Designing a small binder for a Bacillales N-acetyltransferase domain

How does a small protein grip a surface where aromatic rings, a strand edge and charges of both signs lie side by side? Covering the greasy parts releases water, but every polar group buried along the way needs a new partner. That is the problem posed by this N-acetyltransferase domain-containing protein from Bacillales. All structures and effects described here come from computation, and none from experiment.

The target's sequence is: MKLPLLQVETERLSIRPFQKEDYKSWLDGFQMRLPAQYKYDDGYHDMSSSTKEWFTEWIRGFDEAAHRDEMYVLGIFRKEDGANIGKLELIKILRMDYQWAMMGYSIHNQYWKSGYGVESVKAALSLFFNSLHFHRIELHIHVDNEPSVRLAERAGFSFECKREAFSLENDRWMDFLIYFKNKEMDI

The starting binder, 63 residues long, is: MNYRVQIQKTRYRDEFGRVRYLYIIRVFDERGNIARVFFVYSSRPDMLEPILRRVAEVIARLR

Backbone model:
């Protein structure tokens, strides 16, 4: 599969695939994390095993997955200082007559409360609709993850339903809220 | 009614180097339309049995 340019910019952010030169900023994002602030915050992790060589191989895996149209991973970079503030992921569910994917994102907790989440998700939607030609993008949100629900609403996603036993995690079938956004079309 | 099931398994590594598996399970009706999609995220490589059990439950509810 030929890949389009997978880059979009906002006033404050550049959203694009990771490159090997991003290792320092990527590592700093994890090393500067605060302690976990709620149930769905991973918090600080020991990154001593995540060498530049490991990182280079890891991001090569993203390039391969994108060429197979399976998964797309983009780093979120702040323009003013080059900080890697998080990442976005898109996972294809089904092409053909559906053009359907699910989206995930993470912002390092030291960068929360600055609107970066909403800003990056909105920009990524434009990229996913226009450059990757998806029609429908979903957020799958744990039923008790209220901050993610608020972000979905602010980013313009619509609530569709609760799906019971939707995803198996840690040997338990978990319920999820389904939020979606369709590509806008002229009427 | 006969349903067709496609199970896609993807192996990947997370930011911490741990091996992870994502399964995407697609259930199609006799016309080839999607009837259900669901997911399994696991650190274990062998999740076929719980997936097949869930597929049977899903198909039973579609009838």

The binder has three strands and a helix. Its third strand pairs with the target's backbone at Phe166 and Leu168, while the loop between its first two strands reaches target Phe30 and Trp58. Each trial makes one edit to the current lead, the best design so far, and is judged against it.

What happens when Gln8, on the binder's first strand, changes to Tyr? The modelled interaction gets weaker. Glutamine only grazes target Glu70, whereas tyrosine rests against it and forms a hydrogen bond. These added contacts do not explain the loss, and the starting design remains the current lead.

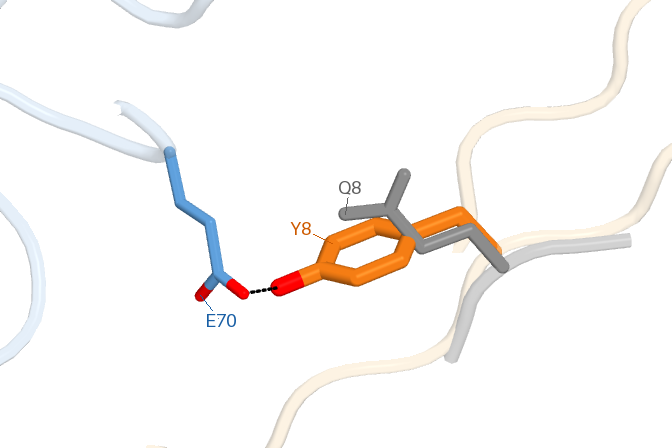
Gln8 to Tyr beside target Glu70, with the old side chain in gray, the new one in orange and target residues in blue. Throughout, dashed lines are the polar contacts of just the one model drawn; the text follows the consensus of the predictions, so the two can differ.

How does the third strand respond to Val37 to Ile? The edit is predicted to be very damaging. Valine nestles against target Ile93 and Trp100, but with isoleucine the calculation finds no reliable arrangement of the complex. Isoleucine is just one carbon larger, which suggests there is little spare room here.

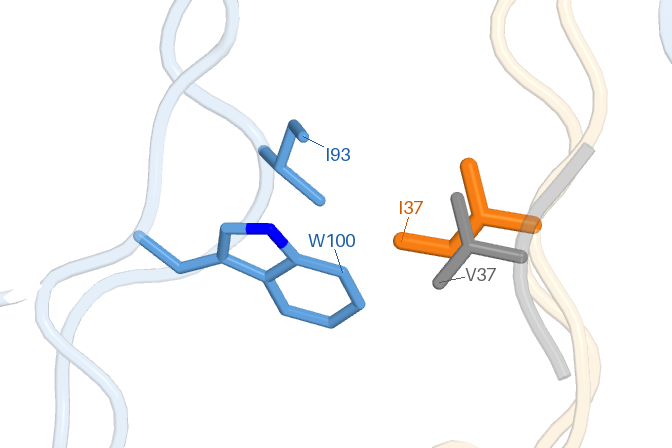
Val37 to Ile, with target Ile93 and Trp100.

And Val37 to Leu, which branches farther from the backbone? The predicted effect is negative, though less severe. Leucine still meets target Ile93 and Trp100, but its neighbors rearrange. Binder Ile34 loses its packing and backbone hydrogen bond with target Tyr98, while binder Asn33 bonds to that tyrosine. The backbone of binder Phe39 gains a bond to target Ser167, and binder Arg36 is no longer near target Arg163. The extra bulk probably fits only by shifting the surroundings, so valine stays.

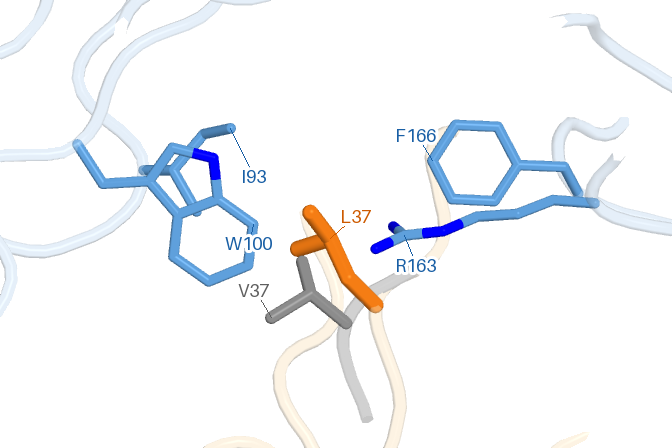
Val37 to Leu, with target Ile93, Trp100, Arg163 and Phe166.

What does a hydroxyl do in Phe39 to Tyr, farther along that strand? It is strongly disfavored by the calculation. Phenylalanine sits among target Ile93, Met102, His140 and Phe166, and its backbone pairs with Phe166 and Leu168. The tyrosine version yields no dependable model of the complex. A pocket closely fitted to phenylalanine may offer the hydroxyl neither space nor a partner.

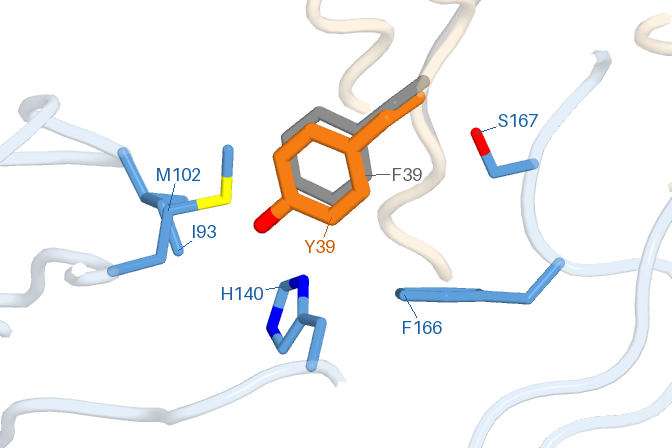
Phe39 to Tyr, with target Ile93, Met102, His140, Phe166 and Ser167.

What about a positive charge on the first strand, with Gln8 to Arg? This is expected to hurt. Where glutamine brushes target Glu70, arginine ends up near the like charge of target Lys92. Elsewhere, binder Phe38 gains contact with target Phe166, and the backbone of binder Phe39 bonds to target Ser167. Repulsion may contribute, but it cannot be the whole story at a position where neutral tyrosine also loses.

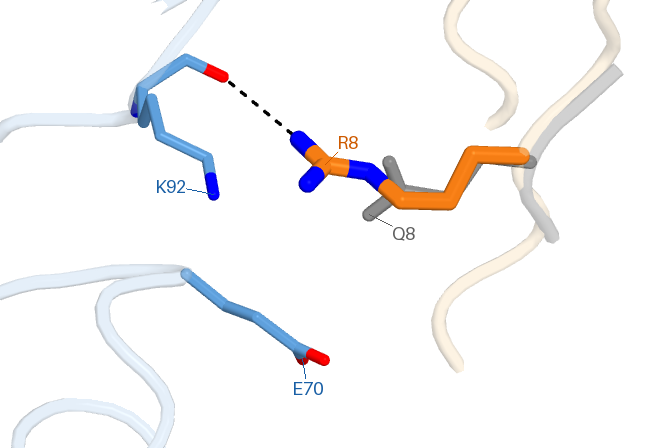
Gln8 to Arg, with target Glu70 and Lys92.

How does Val40 to Leu fare, on the binder's third strand? The modelled interaction gets much weaker. Valine lies against target Leu168 and Trp173, and with leucine the binder can no longer be placed with confidence. Valine's compact shape suits a strand, and a longer side chain may disturb the backbone pairing on either side.

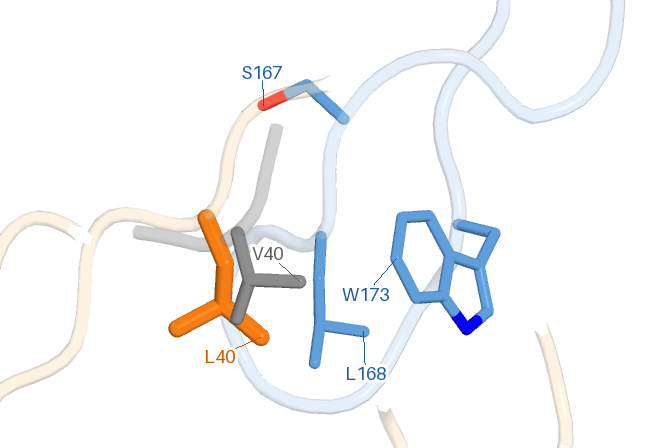
Val40 to Leu, with target Ser167, Leu168 and Trp173.

Isoleucine also suits strands, so what comes of Gln8 to Ile? The predicted effect is strongly negative, and no trustworthy complex emerges. Glutamine's faint contact with target Glu70 gives little clue as to why, and the starting design is still the current lead.

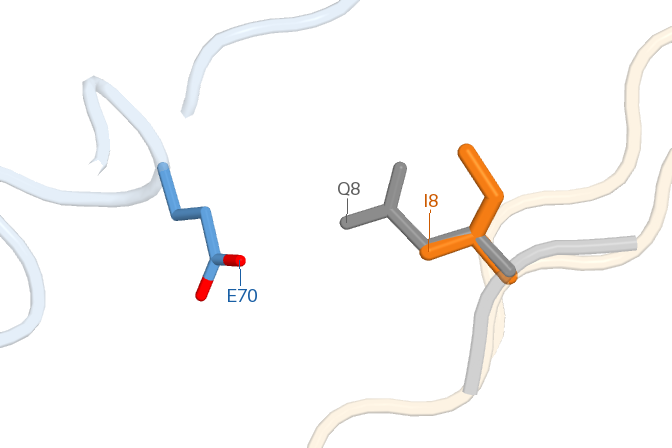
Gln8 to Ile, with target Glu70.

What does a hydroxyl do in the binder's loop, with Phe16 to Tyr? The modelled interaction gets stronger. The ring keeps its place against target Phe30, His45 and Met47, and the hydroxyl adds hydrogen bonds to target Arg33 and Asp42. Because it can both donate and accept, it plausibly suits this polar rim, even though binder Glu15 now sits near the like charge of Asp42. The Tyr16 design becomes the current lead.

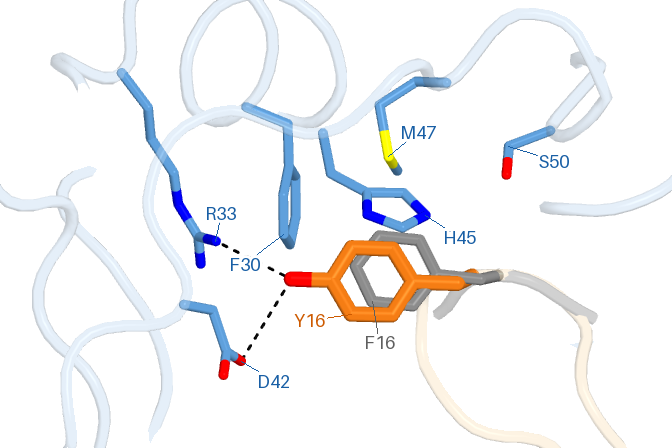
Phe16 to Tyr, with target Phe30, Arg33, Asp42, His45, Met47 and Ser50.

What follows from Ile34 to Gly, in the loop before the binder's third strand? The edit is expected to hurt badly. Isoleucine lies against target Leu94, Tyr98 and Trp100, with a backbone hydrogen bond to Tyr98. Glycine retains only a glancing contact with Tyr98, and easing the charge conflict between binder Glu15 and target Asp42 does not compensate. Without a side chain, the loop probably becomes too flexible to stay seated.

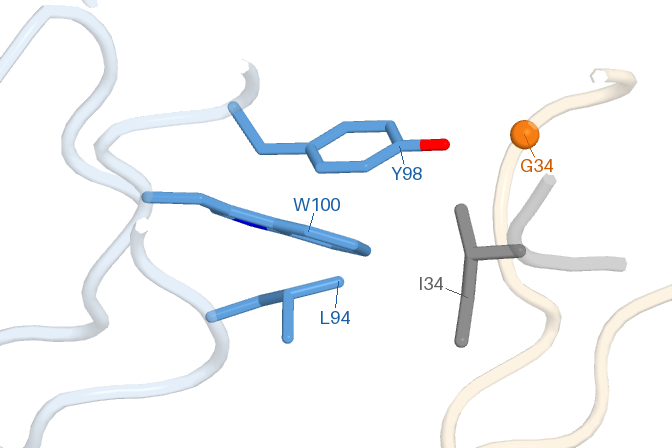
Ile34 to Gly, with target Leu94, Tyr98 and Trp100.

What if a loop acid is shortened, with Glu15 to Asp? This is predicted to be advantageous. In the current lead, glutamate touches target Phe30 and Trp58 and makes a backbone hydrogen bond to Ser50, but lies near Asp42. Aspartate keeps the aromatic contacts, loses the Ser50 bond and trades the proximity of Asp42 for that of target Glu89. It also forms a salt bridge with target Lys87, which glutamate makes in the starting design but lacks beside Tyr16. The shorter reach seems to position the charge better, and Asp15 is carried forward.

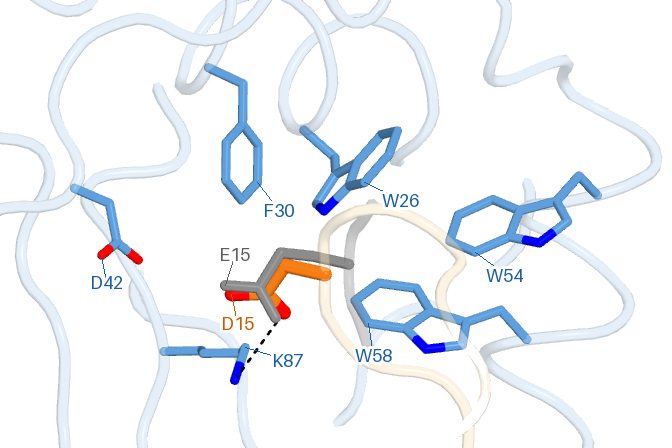
Glu15 to Asp, with target Trp26, Phe30, Asp42, Trp54, Trp58 and Lys87.

How does Gln8 to Lys play out beside target Glu70? The calculation disfavors it. Lysine turns a marginal contact into a salt bridge with Glu70, so the contacts alone do not account for the result. Exposed charges are already well satisfied by water, and pairing them need not pay. Glutamine stays.

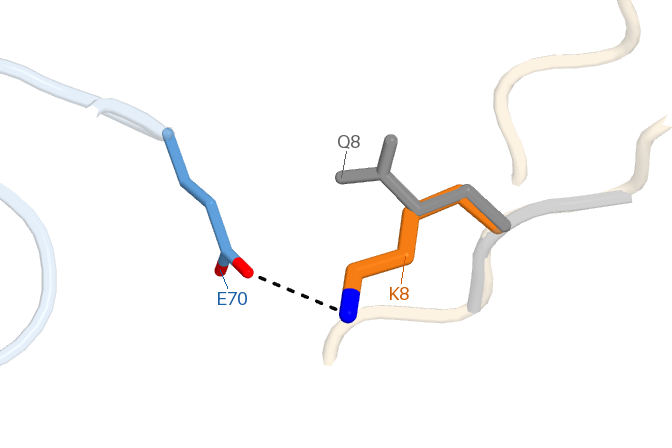
Gln8 to Lys, with target Glu70.

What is the effect of Phe39 to Gly, which leaves only the backbone? The modelled interaction becomes far weaker, with no credible placement of the binder. The ring that fills the space among target Ile93, Met102, His140 and Phe166 is gone. Glycine also favors strands poorly, so both packing and backbone pairing probably suffer.

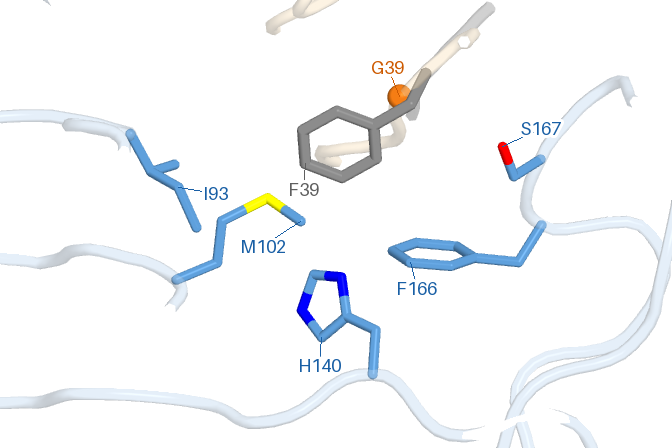
Phe39 to Gly, with target Ile93, Met102, His140, Phe166 and Ser167.

And the opposite kind of edit, Gly17 to Tyr, at the start of the binder's second strand? It is predicted to be highly damaging. Glycine only skims target Trp54, while tyrosine leans on Trp54 and Trp58, and the backbone of binder Asp14 gains a bond to Trp58. However, binder Asp15, Tyr16 and Phe28 lose their packing against target Trp58, Asp42 and Leu94, respectively. The neighboring turn may need a backbone shape that glycine adopts most easily.

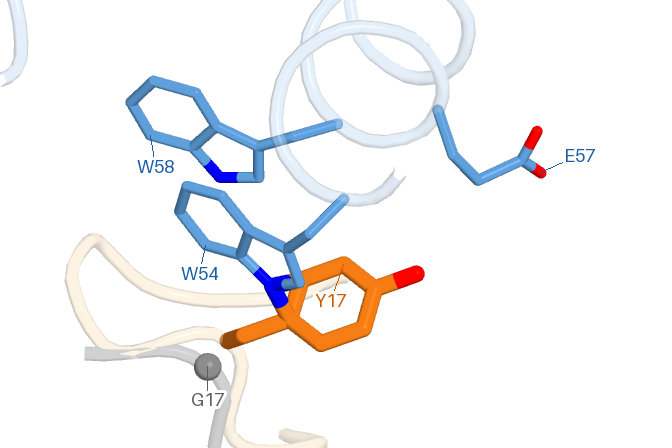
Gly17 to Tyr, with target Trp54, Glu57 and Trp58.

What happens toward the end of the third strand with Tyr41 to Arg? The predicted effect is positive. Tyrosine's notable contact is its backbone pairing with target Leu168. Arginine preserves this and adds a hydrogen bond to target Ser167 and a salt bridge with Glu169, while binder Phe39 gains contact with Ser167. A long, positive side chain appears well matched to this polar stretch, and Arg41 joins the current lead.

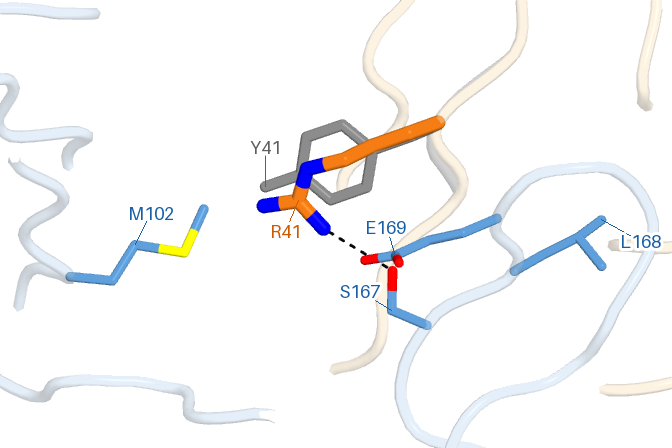
Tyr41 to Arg, with target Met102, Ser167, Leu168 and Glu169.

How does a branched hydrophobe compare with a ring, in Phe39 to Ile? The edit is expected to hurt. Isoleucine reaches target Met102 and Phe166 but misses Ile93 and His140, and the backbone pairing with Phe166 and Leu168 gives way to a bond with Ser167. Binder Met47 gains contact with target Leu168, but binder Ile34 and Phe38 slip off target Leu94 and Trp173, and binder Arg41 loses its bond to Ser167. The pocket seems to need phenylalanine's shape as well as its greasiness.

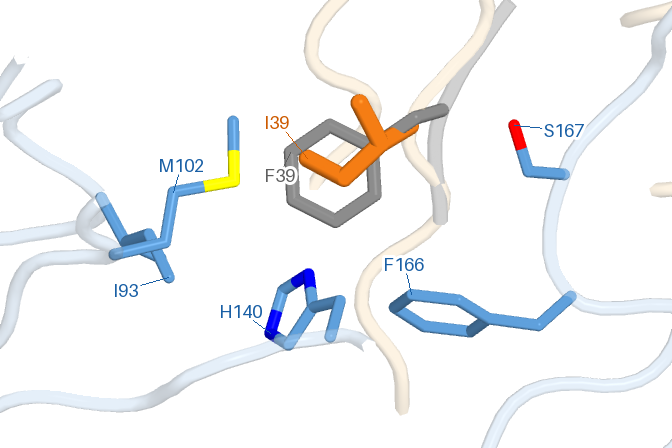
Phe39 to Ile, with target Ile93, Met102, His140, Phe166 and Ser167.

What does Thr10 to His do on the binder's first strand? It is predicted to be tolerated, with no real change. Threonine is at the fringe of target Glu70, and histidine makes similarly light contact with Arg68, Glu70 and Met71, while binder Phe28 loses touch with target Leu94. Neither side chain appears to contribute much, and threonine is retained.

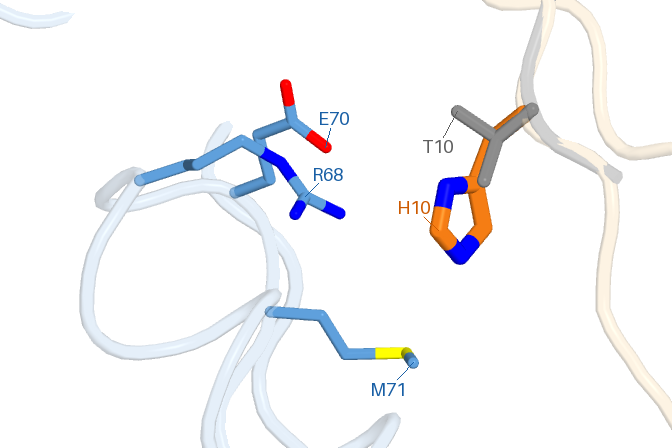
Thr10 to His, with target Arg68, Glu70 and Met71.

What comes of putting an acid in the third strand, with Phe38 to Glu? The modelled interaction gets much weaker. Phenylalanine lies against target Phe166 and Trp173, whereas glutamate hardly engages these or Ala165. Binder Phe39 also loses its backbone pairing with Phe166 and its contact with Ser167, and binder Arg54 loses its bond to the backbone of target Glu164. A charge is probably a poor cover for this aromatic patch.

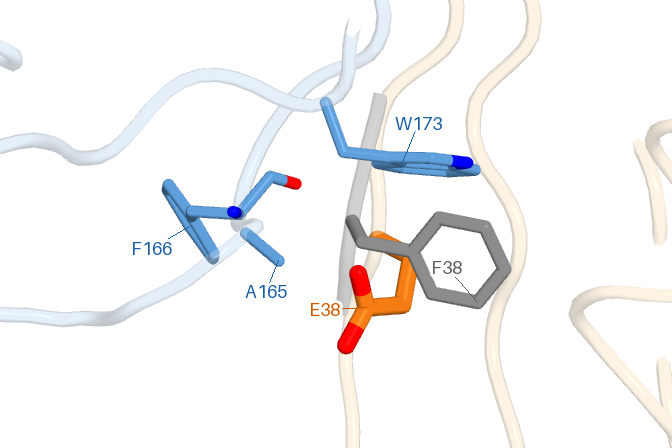
Phe38 to Glu, with target Ala165, Phe166 and Trp173.

And if the binder's loop is trimmed by one carbon, with Ile34 to Val? The predicted effect is about neutral. Valine keeps the packing and backbone bond with target Tyr98 but gives up Leu94 and Trp100, and binder Arg44 loses its salt bridge with target Asp171. Set beside the glycine result, this suggests that holding on to Tyr98 matters more than the wider contacts. The current lead keeps isoleucine.

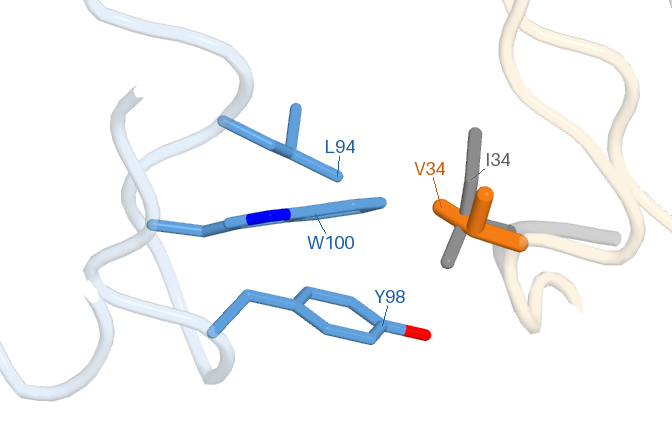
Ile34 to Val, with target Leu94, Tyr98 and Trp100.

The best design overall carries Phe16 to Tyr, Glu15 to Asp and Tyr41 to Arg. It is predicted to be far better than the start, and its interface is modelled with confidence.

Its sequence is: MNYRVQIQKTRYRDDYGRVRYLYIIRVFDERGNIARVFFVRSSRPDMLEPILRRVAEVIARLR

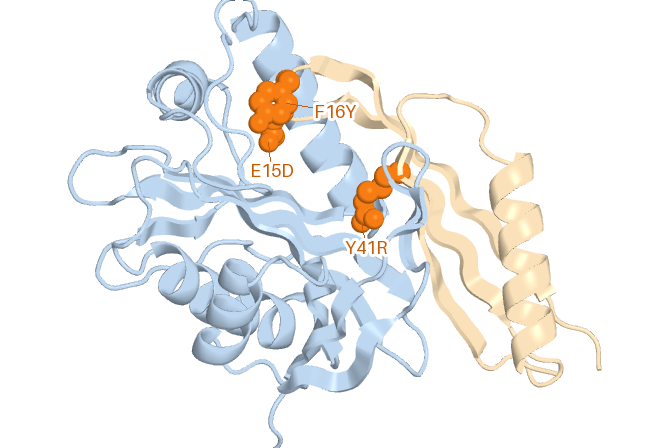
The whole final complex, with the target in pale blue, the binder in pale orange and the side chains that differ from the start as orange spheres.

So what does this target want from a binder? The predictions favor a closely fitted hydrophobic strand paired with the target's backbone at Phe166 and Leu168. On that binder strand, they favor compact valines at 37 and 40, a ring at 38 against target Phe166 and Trp173, and phenylalanine at 39 among target Ile93, Met102, His140 and Phe166. Binder position 34 is best given a branched hydrophobe, isoleucine or valine, against target Tyr98.

Around this core, the predictions favor polar groups with the right reach: binder Asp15 for target Lys87, Tyr16 for target Arg33 and Asp42, and Arg41 for target Ser167 and Glu169. They argue against enlarging the valines, introducing charge at 38, replacing Phe39, stripping position 34 to glycine or putting a bulky ring at Gly17. They also favor leaving binder Gln8 alone, since even a new hydrogen bond or salt bridge to target Glu70 comes with a weaker modelled interaction.